# Exploring side-chain swaps in a minibinder against MraZ

The target is the MraZ protein from Sphingomonas.

Target sequence: MADRVDYQGKGLGLVDPSKGRVAIPNTLRANLAQNAPREDGKDGGTVIVAPHPTYRCLIAYDPGFVPLWKAKLETINVAQMAASGRNDWNILDRAGGAEPLPFDGSGRFILPAFERKYARIDDAAYFHGSFDWMMIWSPRVLMETAEVDAFIKEACAFACEEKGIVL

Starting minibinder: HPRRLSPEALEQLRPLFVEAAAEVMQANPGISRESLMRFYARTFGELMDDNNLTLAEVKYLAGILDEAEEIVARRNRQ

A model of the two together, with the target as the first chain:
């Protein structure tokens, strides 16, 4: 059994406006395929999409990450209590809204309407690996997010130019 | 801003981290100890706003993984 791999890589996926179909970029798709538990006889698998804990974007990961993600969120919650004497139950409640989504052998999945509205994704979704998970951004929201590193913004802008997406 | 977790907080959280690690191992049978250490080191680094963990923290994490491996081995025998 191969070891778990980090999510590394990037790319722009064009989003089908009628159903929200989008493809996971090749490198990230390969990471997901290695980390995801195999399903009976299927070429595709399951990707889980959830809101990013900080930014107005989504994260995506494999079902095998779920226990790690829960452990991380619980650790954050306890650390906040220890540091400030306050607890924010929204951390776990928000994460519980994660959506398990099927993807096919070419890495295509349907990004649901609510997740697209939340992240303000319309014609394109920018995917960027972040080791524990991959991020899924509206390119326009990404450019407006001051805290995001210039390399990430420049990579997204370059991919948009290549695919004719107007920022 | 989160503070570095005290030894008392770490002891209180230990069973939660051990069970989480065991669940991860069961859901990811090919996951290496090194990959799990990287994950926990990143998580603790984010919490402490410091990518450098102390030796005591690294030893604590190694102990969690040891205990989780024992739990998984016991469950597999049943």
């Amino acid at each position: 059994m191969a070891d778990r791999v980090d999510y590394q890589g990037k790319g722009l996926g064009l989003v089908d406006p009628s159903k929200g179909r989008v493809a996971i970029p090749n490198t990230l798709r390969a990471n997901l395929a290695q980390n995801a538990p195999r399903e009976d006889g299927k070429d595709g698998g399951t990707v889980i999409v959830a809101p990013h804990p900080t930014y107005r974007c989504l994260i995506a990961y494999d079902p095998g990450f779920v226990p790690l993600w829960k452990a991380k969120l619980e650790t954050i919650n306890v650390a906040q209590m220890a540091a400030s004497g306050r607890n924010d139950w929204n951390i776990l409640d928000r994460a519980g809204g994660a959506e398990p989504l099927p993807f096919d052998g070419s890495g295509r999945f349907i990004l649901p309407a609510f997740e697209r509205k939340y992240a303000r994704i319309d014609d394109a979704a920018y995917f960027h690996g972040s080791f524990d998970w991959m991020m899924i951004w509206s390119p326009r929201v990404l450019m407006e997010t001051a805290e995001v590193d210039a390399f990430i913004k420049e990579a997204c802008a370059f991919a948009c130019e290549e695919k004719g997406i107007v920022l | 801003h989160p503070r570095r977790l005290s030894p008392e907080a770490l002891e209180q959280l230990r069973p939660l981290f051990v069970e989480a690690a065991a669940e991860v191992m069961q859901a990811n049978p090919g996951i290496s100890r090194e990959s799990l250490m990287r994950f926990y080191a990143r998580t603790f680094g984010e919490l402490m706003d410091d990518n450098n963990l102390t030796l005591a923290e690294v030893k604590y994490l190694a102990g969690i993984l040891d205990e989780a491996e024992e739990i998984v081995a016991r469950r597999n025998r049943q």

Every structure and outcome here comes from computed predictions of the interface, with no affinity measured.

## 1. E23R, I31L and R42F

In the starting binder, our first template, E23 rests against target P67, loop residue I31 touches target R4, and R42 forms salt bridges with target D6 and D132. Together, E23R, I31L and R42F are predicted to be deleterious. The variant cannot be placed reliably on MraZ. Losing the charge at position 42 is a plausible cause, though the swaps are not separated.

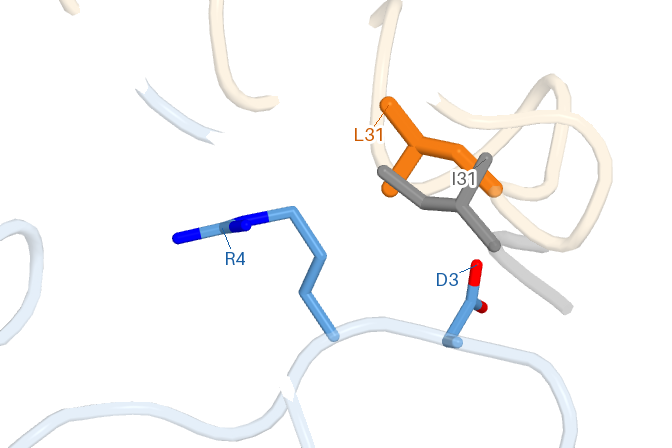
Binder swap I31L near target D3 and R4, with the old side chain gray, the new one orange and target residues blue. These views use one predicted model apiece and draw its polar contacts as dashes; the description keeps to bonds found in a majority of the models.

## 2. N28M

Binder N28, in the loop after helix 1, hydrogen-bonds to the backbone of target G64. N28M outperforms the template in silico by a wide margin and takes its place. Methionine lies against target P67 and L68, and binder T43 gains a hydrogen bond to target K72. A flexible, nonpolar side chain probably suits this hydrophobic patch better than a short amide.

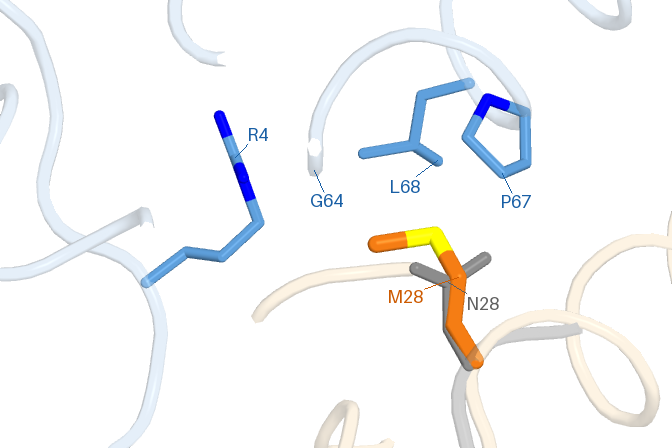
N28M among target R4, G64, P67 and L68, with the old binder laid onto the new pose.

## 3. L13F, R38M and F44Y

Binder L13, on helix 1, contacts target V78 and A82. On helix 2, R38 grazes target R4 and D6, and F44 meets target T75. The variant with L13F, R38M and F44Y underperforms in silico. F13 reaches target V78 and M81, while M38 and Y44 make no lasting target contact, which may explain the decline.

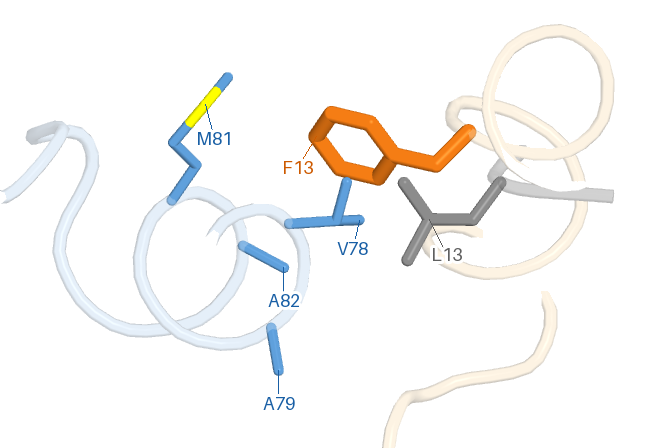
L13F beside target V78, A79, M81 and A82.

## 4. L36M, F39L and Y40R

On helix 2, binder F39 nestles among target F65, L68, K72 and D132. L36 only brushes target L68, as Y40 does target A71 and T75. Combining L36M, F39L and Y40R is predicted to be strongly deleterious. No dependable pose emerges. Leucine may fail to fill the aromatic ring's space, but either other swap could contribute.

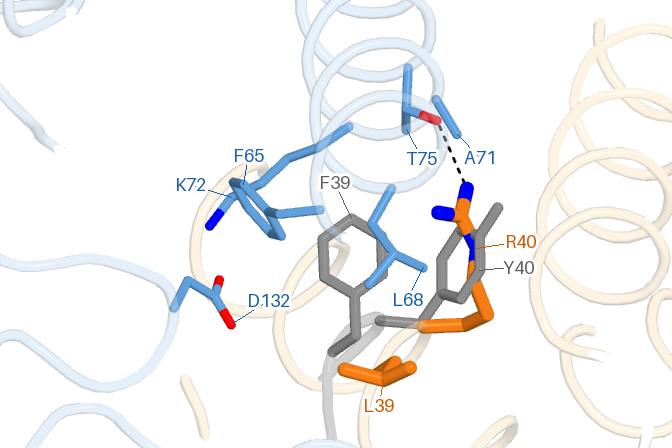
F39L and Y40R with target F65, L68, A71, K72, T75 and D132.

## 5. Y40M and T43K

Binder Y40 lightly touches target A71 and T75, while T43 sits against target K72 and T75 and hydrogen-bonds to that lysine. With Y40M and T43K, the variant underperforms badly in silico. Its placement is uncertain, so a clash or repulsion between the new lysine and target K72 is only a hypothesis.

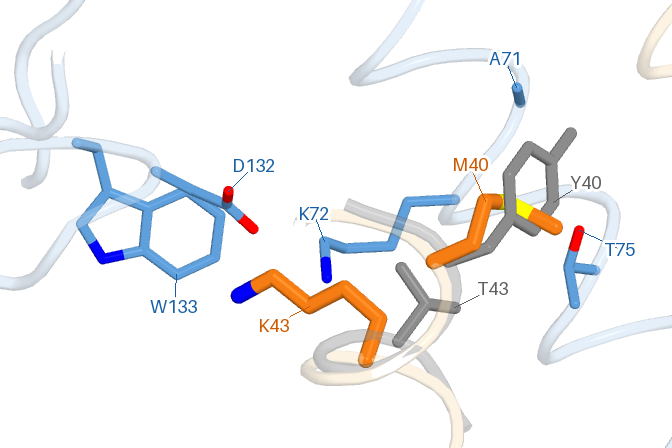
T43K and Y40M laid onto the template's pose, near target A71, K72, T75, D132 and W133.

## 6. L47I

Binder L47, on helix 2, contacts target A79. L47I is predicted to be neutral, so the template keeps leucine. Isoleucine touches target T75 and I76 as well as A79, showing that broader contact need not improve a prediction.

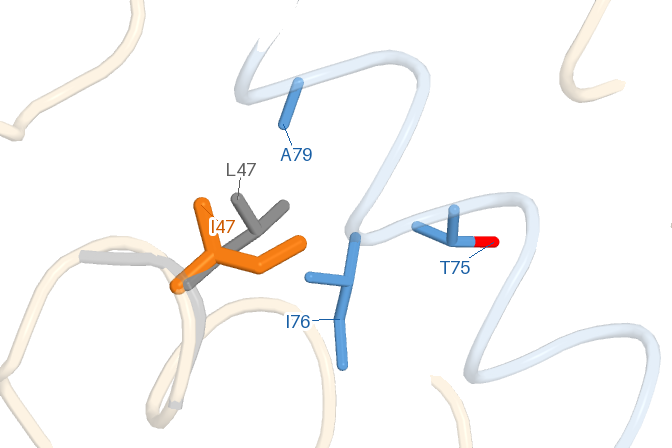
L47I beside target T75, I76 and A79.

## 7. L16A, E23Y and I31L

In the template, L16 touches target V78, E23 lies near the similarly charged target E74, and I31 meets target L68. The combination of L16A, E23Y and I31L is predicted to be beneficial and becomes the template. A16 still reaches target V78, Y23 rests on target P67 and K70, and L31 meets target R4. Trading charge repulsion for aromatic packing may help, although this variant alone cannot assign credit.

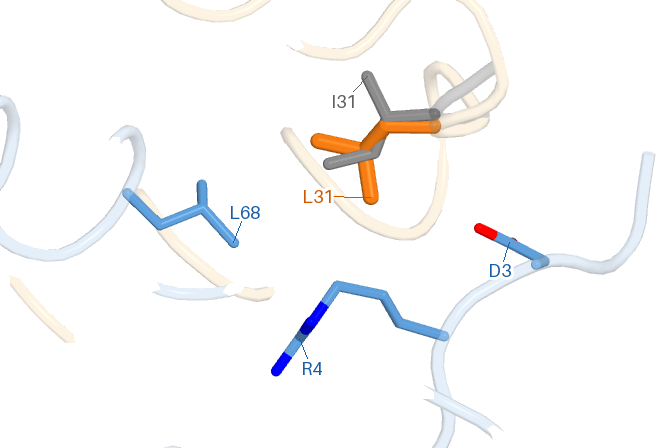
I31L near target D3, R4 and L68.

## 8. R42N

Binder R42 pairs with the carboxylates of target D6 and D132 and leans on target F131. On its own, R42N is predicted to be highly deleterious. Asparagine holds no steady target contact. Binder A16 also loses target V78, and binder T43 its hydrogen bond to target K72. The site appears to need arginine's reach and positive charge.

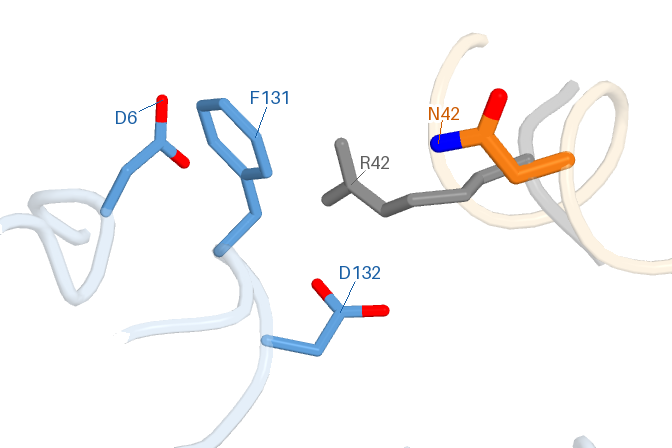
R42N with target D6, F131 and D132.

## 9. Y23E

Y23E restores the original glutamate where the binder's tyrosine covers target P67 and K70. This reversal underperforms in silico. E23 again sits near target E74, and binder L13 loses touch with target A79. The single swap shows that tyrosine is preferred in this template, probably because it offers a packing surface without a repelling charge.

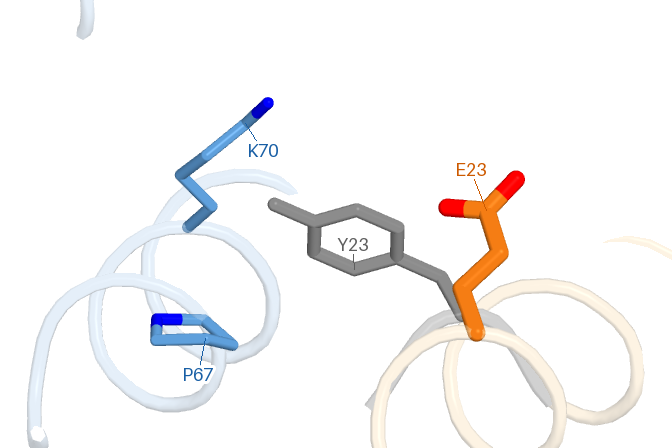
Y23E beside target P67 and K70.

## 10. R42K and T43D

Binder R42 bridges target D6 and D132, while T43 contacts target K72 and T75. Pairing R42K with T43D is predicted to be strongly deleterious. K42 keeps only the bridge to target D132, and D43 forms a salt bridge with target K72. Binder F17, L31 and F39 lose target V78, R4 and F65, respectively. Lysine may be a poor substitute for arginine's broad guanidinium group, though T43D could share the blame.

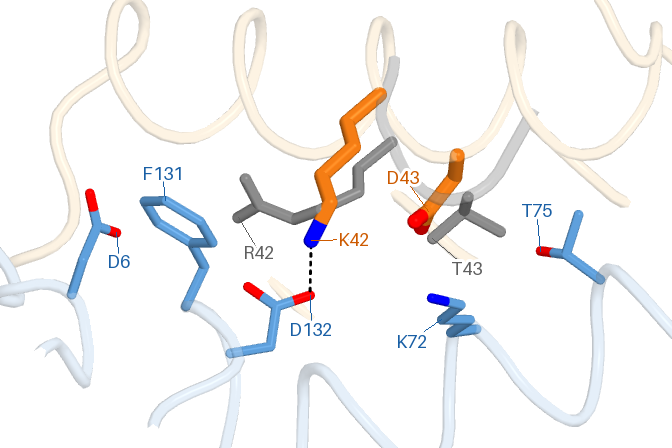
R42K and T43D among target D6, K72, T75, F131 and D132.

## 11. L31F and R42H

Binder L31 rests on target R4, and R42 engages target D6, F131 and D132. The variant carrying L31F and R42H greatly underperforms in silico. F31 finds target D3 and L68, but H42 merely grazes target K72, and binder T43 loses its hydrogen bond. The missing salt bridges are the likelier cause, since histidine is short and mostly uncharged.

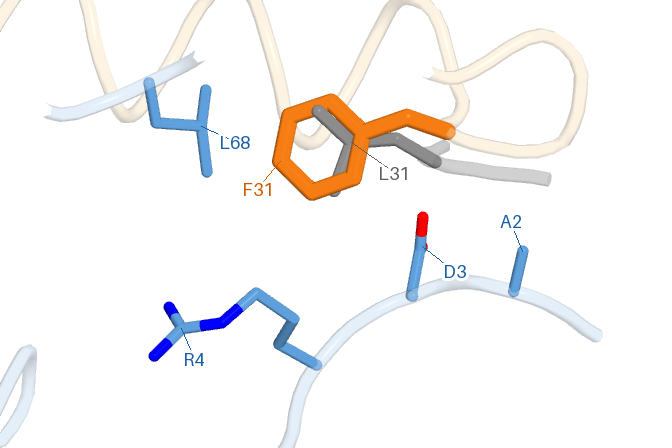
L31F near target A2, D3, R4 and L68.

## 12. Y23Q and M28W

Binder Y23 contacts target P67 and K70, and M28 contacts target P67 and L68. Y23Q with M28W is predicted to be severely deleterious. Q23 has no stable target partner, and binder A16 loses target V78. W28 lies against target M1, R4, N35 and G64 and hydrogen-bonds to the backbone of target A2. These contacts apparently cannot replace the packing surrendered around target P67.

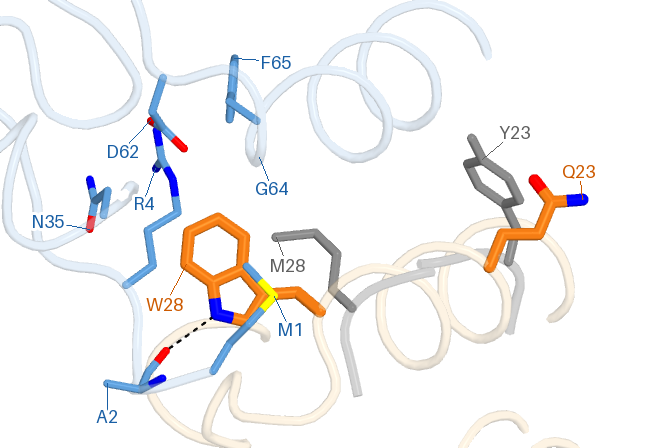
M28W and Y23Q, with target M1, A2, R4, N35, D62, G64 and F65 drawn.

## 13. F39L and F44T

Binder F39 sits among target F65, L68, K72 and D132, whereas F44 only skims target T75. In silico, F39L with F44T underperforms by a large margin. The model gives no trustworthy placement. F39L also appears in variant 4, which suggests that the ring matters, but neither variant isolates it.

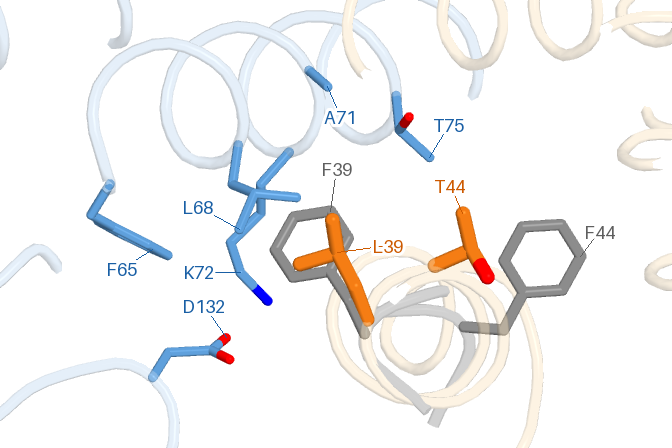
F39L and F44T laid onto the template's pose, near target F65, L68, A71, K72, T75 and D132.

## 14. L47I

L47I is now tried on the template from variant 7, where binder L47 still touches target A79. The swap is again predicted to be neutral and is not kept. Isoleucine adds target T75 and I76, while binder L13 loses target A79, perhaps offsetting any gain.

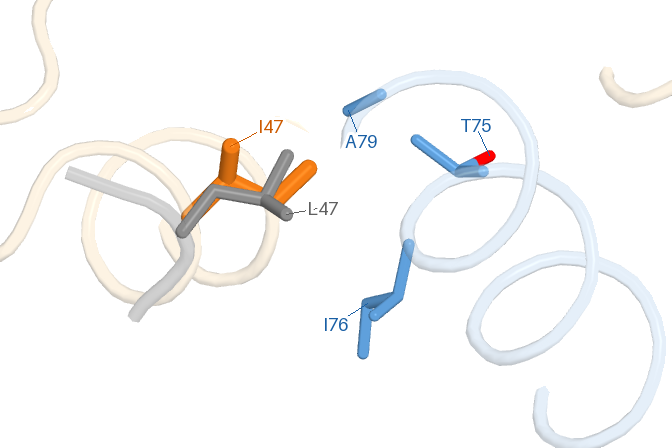
L47I with target T75, I76 and A79.

## 15. R42M

R42M puts a long, uncharged side chain where the binder's arginine meets target D6, F131 and D132. The prediction is strongly deleterious. Methionine makes no persistent target contact, and binder T43 loses its hydrogen bond to target K72. Length alone seems insufficient at this acidic site.

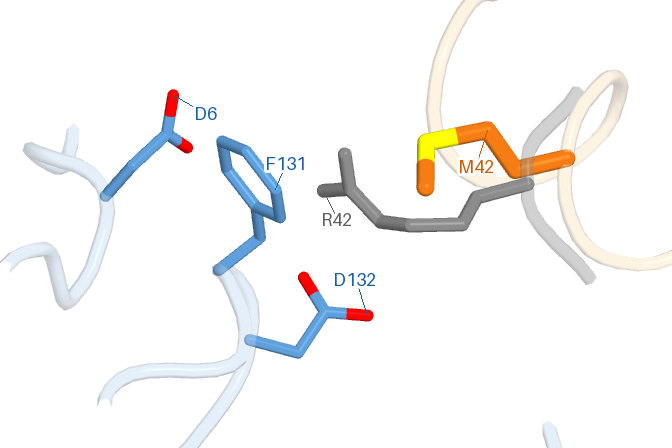
R42M beside target D6, F131 and D132.

## 16. F17V and L47I

Binder F17, on helix 1, presses against target T75 and V78, and L47 touches target A79. F17V with L47I outperforms the template in silico, and both swaps carry forward. V17 only brushes target T75 and V78, I47 spans target T75, I76 and A79, and binder A20 gains contact with target A71. Since L47I alone is neutral, F17V appears to make the difference, by itself or with I47. A smaller residue may let helix 1 settle closer.

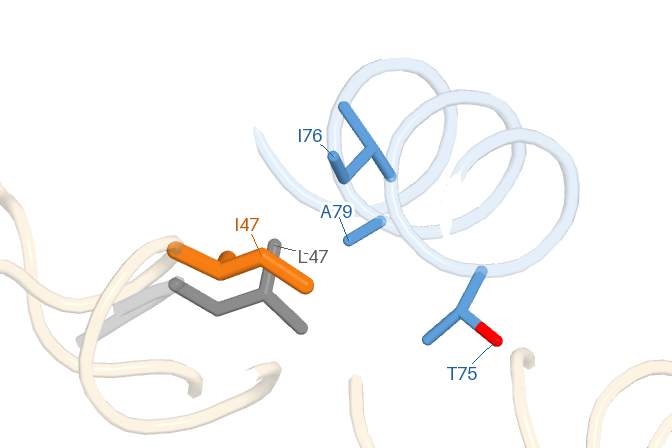
L47I next to target T75, I76 and A79.

## 17. A9L, M28R and I47V

Binder A9 grazes target A82, M28 covers target P67 and L68, and I47 meets target T75, I76 and A79. Together, A9L, M28R and I47V are predicted to be highly deleterious. L9 rests on target A82, but V47 loses target T75. R28 shifts to target M1 and G64, hydrogen-bonding to the latter's backbone, and lies near the positive target R4. Lost packing and charge repulsion may both contribute.

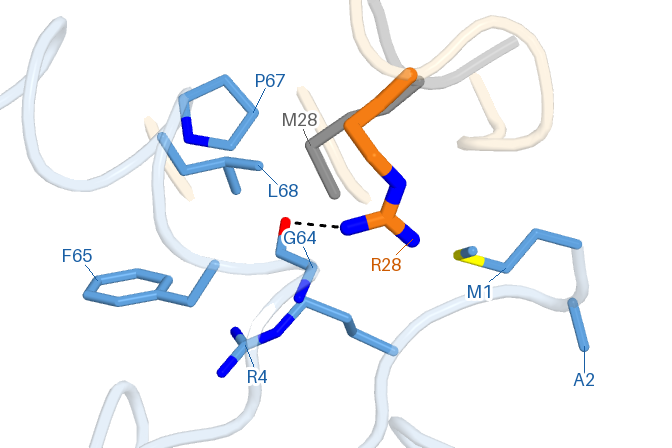
M28R among target M1, A2, R4, G64, F65, P67 and L68.

## 18. L13I, M28Y and L31H

Binder L13 contacts target V78, A79 and A82, M28 contacts target P67 and L68, and L31 contacts target R4 and L68. With L13I, M28Y and L31H, the variant underperforms in silico. Y28 keeps methionine's partners and adds target M1 and G64, with a hydrogen bond to the glycine's backbone. However, I13 loses target A82, H31 just skims target D3, and binder F39 loses target F65. The cost may therefore lie outside position 28.

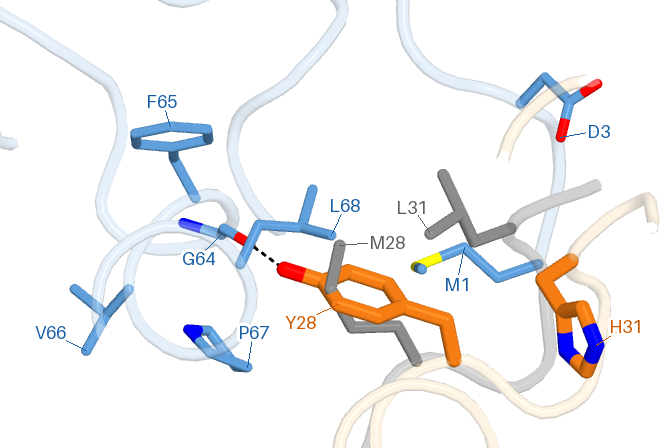
M28Y and L31H with target M1, D3, G64, F65, V66, P67 and L68.

## What MraZ wants from a binder

The best design is variant 16, which carries L16A, F17V, E23Y, N28M, I31L and L47I. It far outperforms the starting binder in silico, and its interface is predicted with confidence.

Final sequence: HPRRLSPEALEQLRPAVVEAAAYVMQAMPGLSRESLMRFYARTFGEIMDDNNLTLAEVKYLAGILDEAEEIVARRNRQ

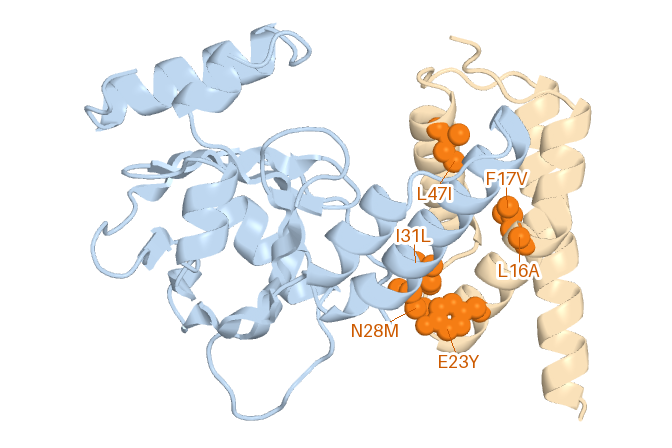
The final complex, with the target pale blue, the binder pale orange and side chains that differ from the start as orange spheres.

On binder helix 2, the predictions most clearly favor arginine at 42, facing target D6 and D132. Every variant replacing it underperforms. They also favor keeping aromatic F39 against target F65 and L68, and small, hydrogen-bonding T43 beside target K72, although that evidence comes from combined swaps.

Around target P67 and L68, the predictions favor nonpolar packing, with methionine at binder position 28 and tyrosine at 23, each supported by a single swap. Along the target helix from T75 to A82, the best design uses aliphatic side chains: L13, A16, V17 and I47. Binder S32 and S35 hydrogen-bond to target D3, and binder E46 pairs with target K72, but these positions are untested.

The predictions argue against placing a negative charge near target E74 and, less certainly, a positive one near target R4 or K72. They also discourage giving up the salt bridges of binder R42, or the packing around target P67, in exchange for new contacts elsewhere.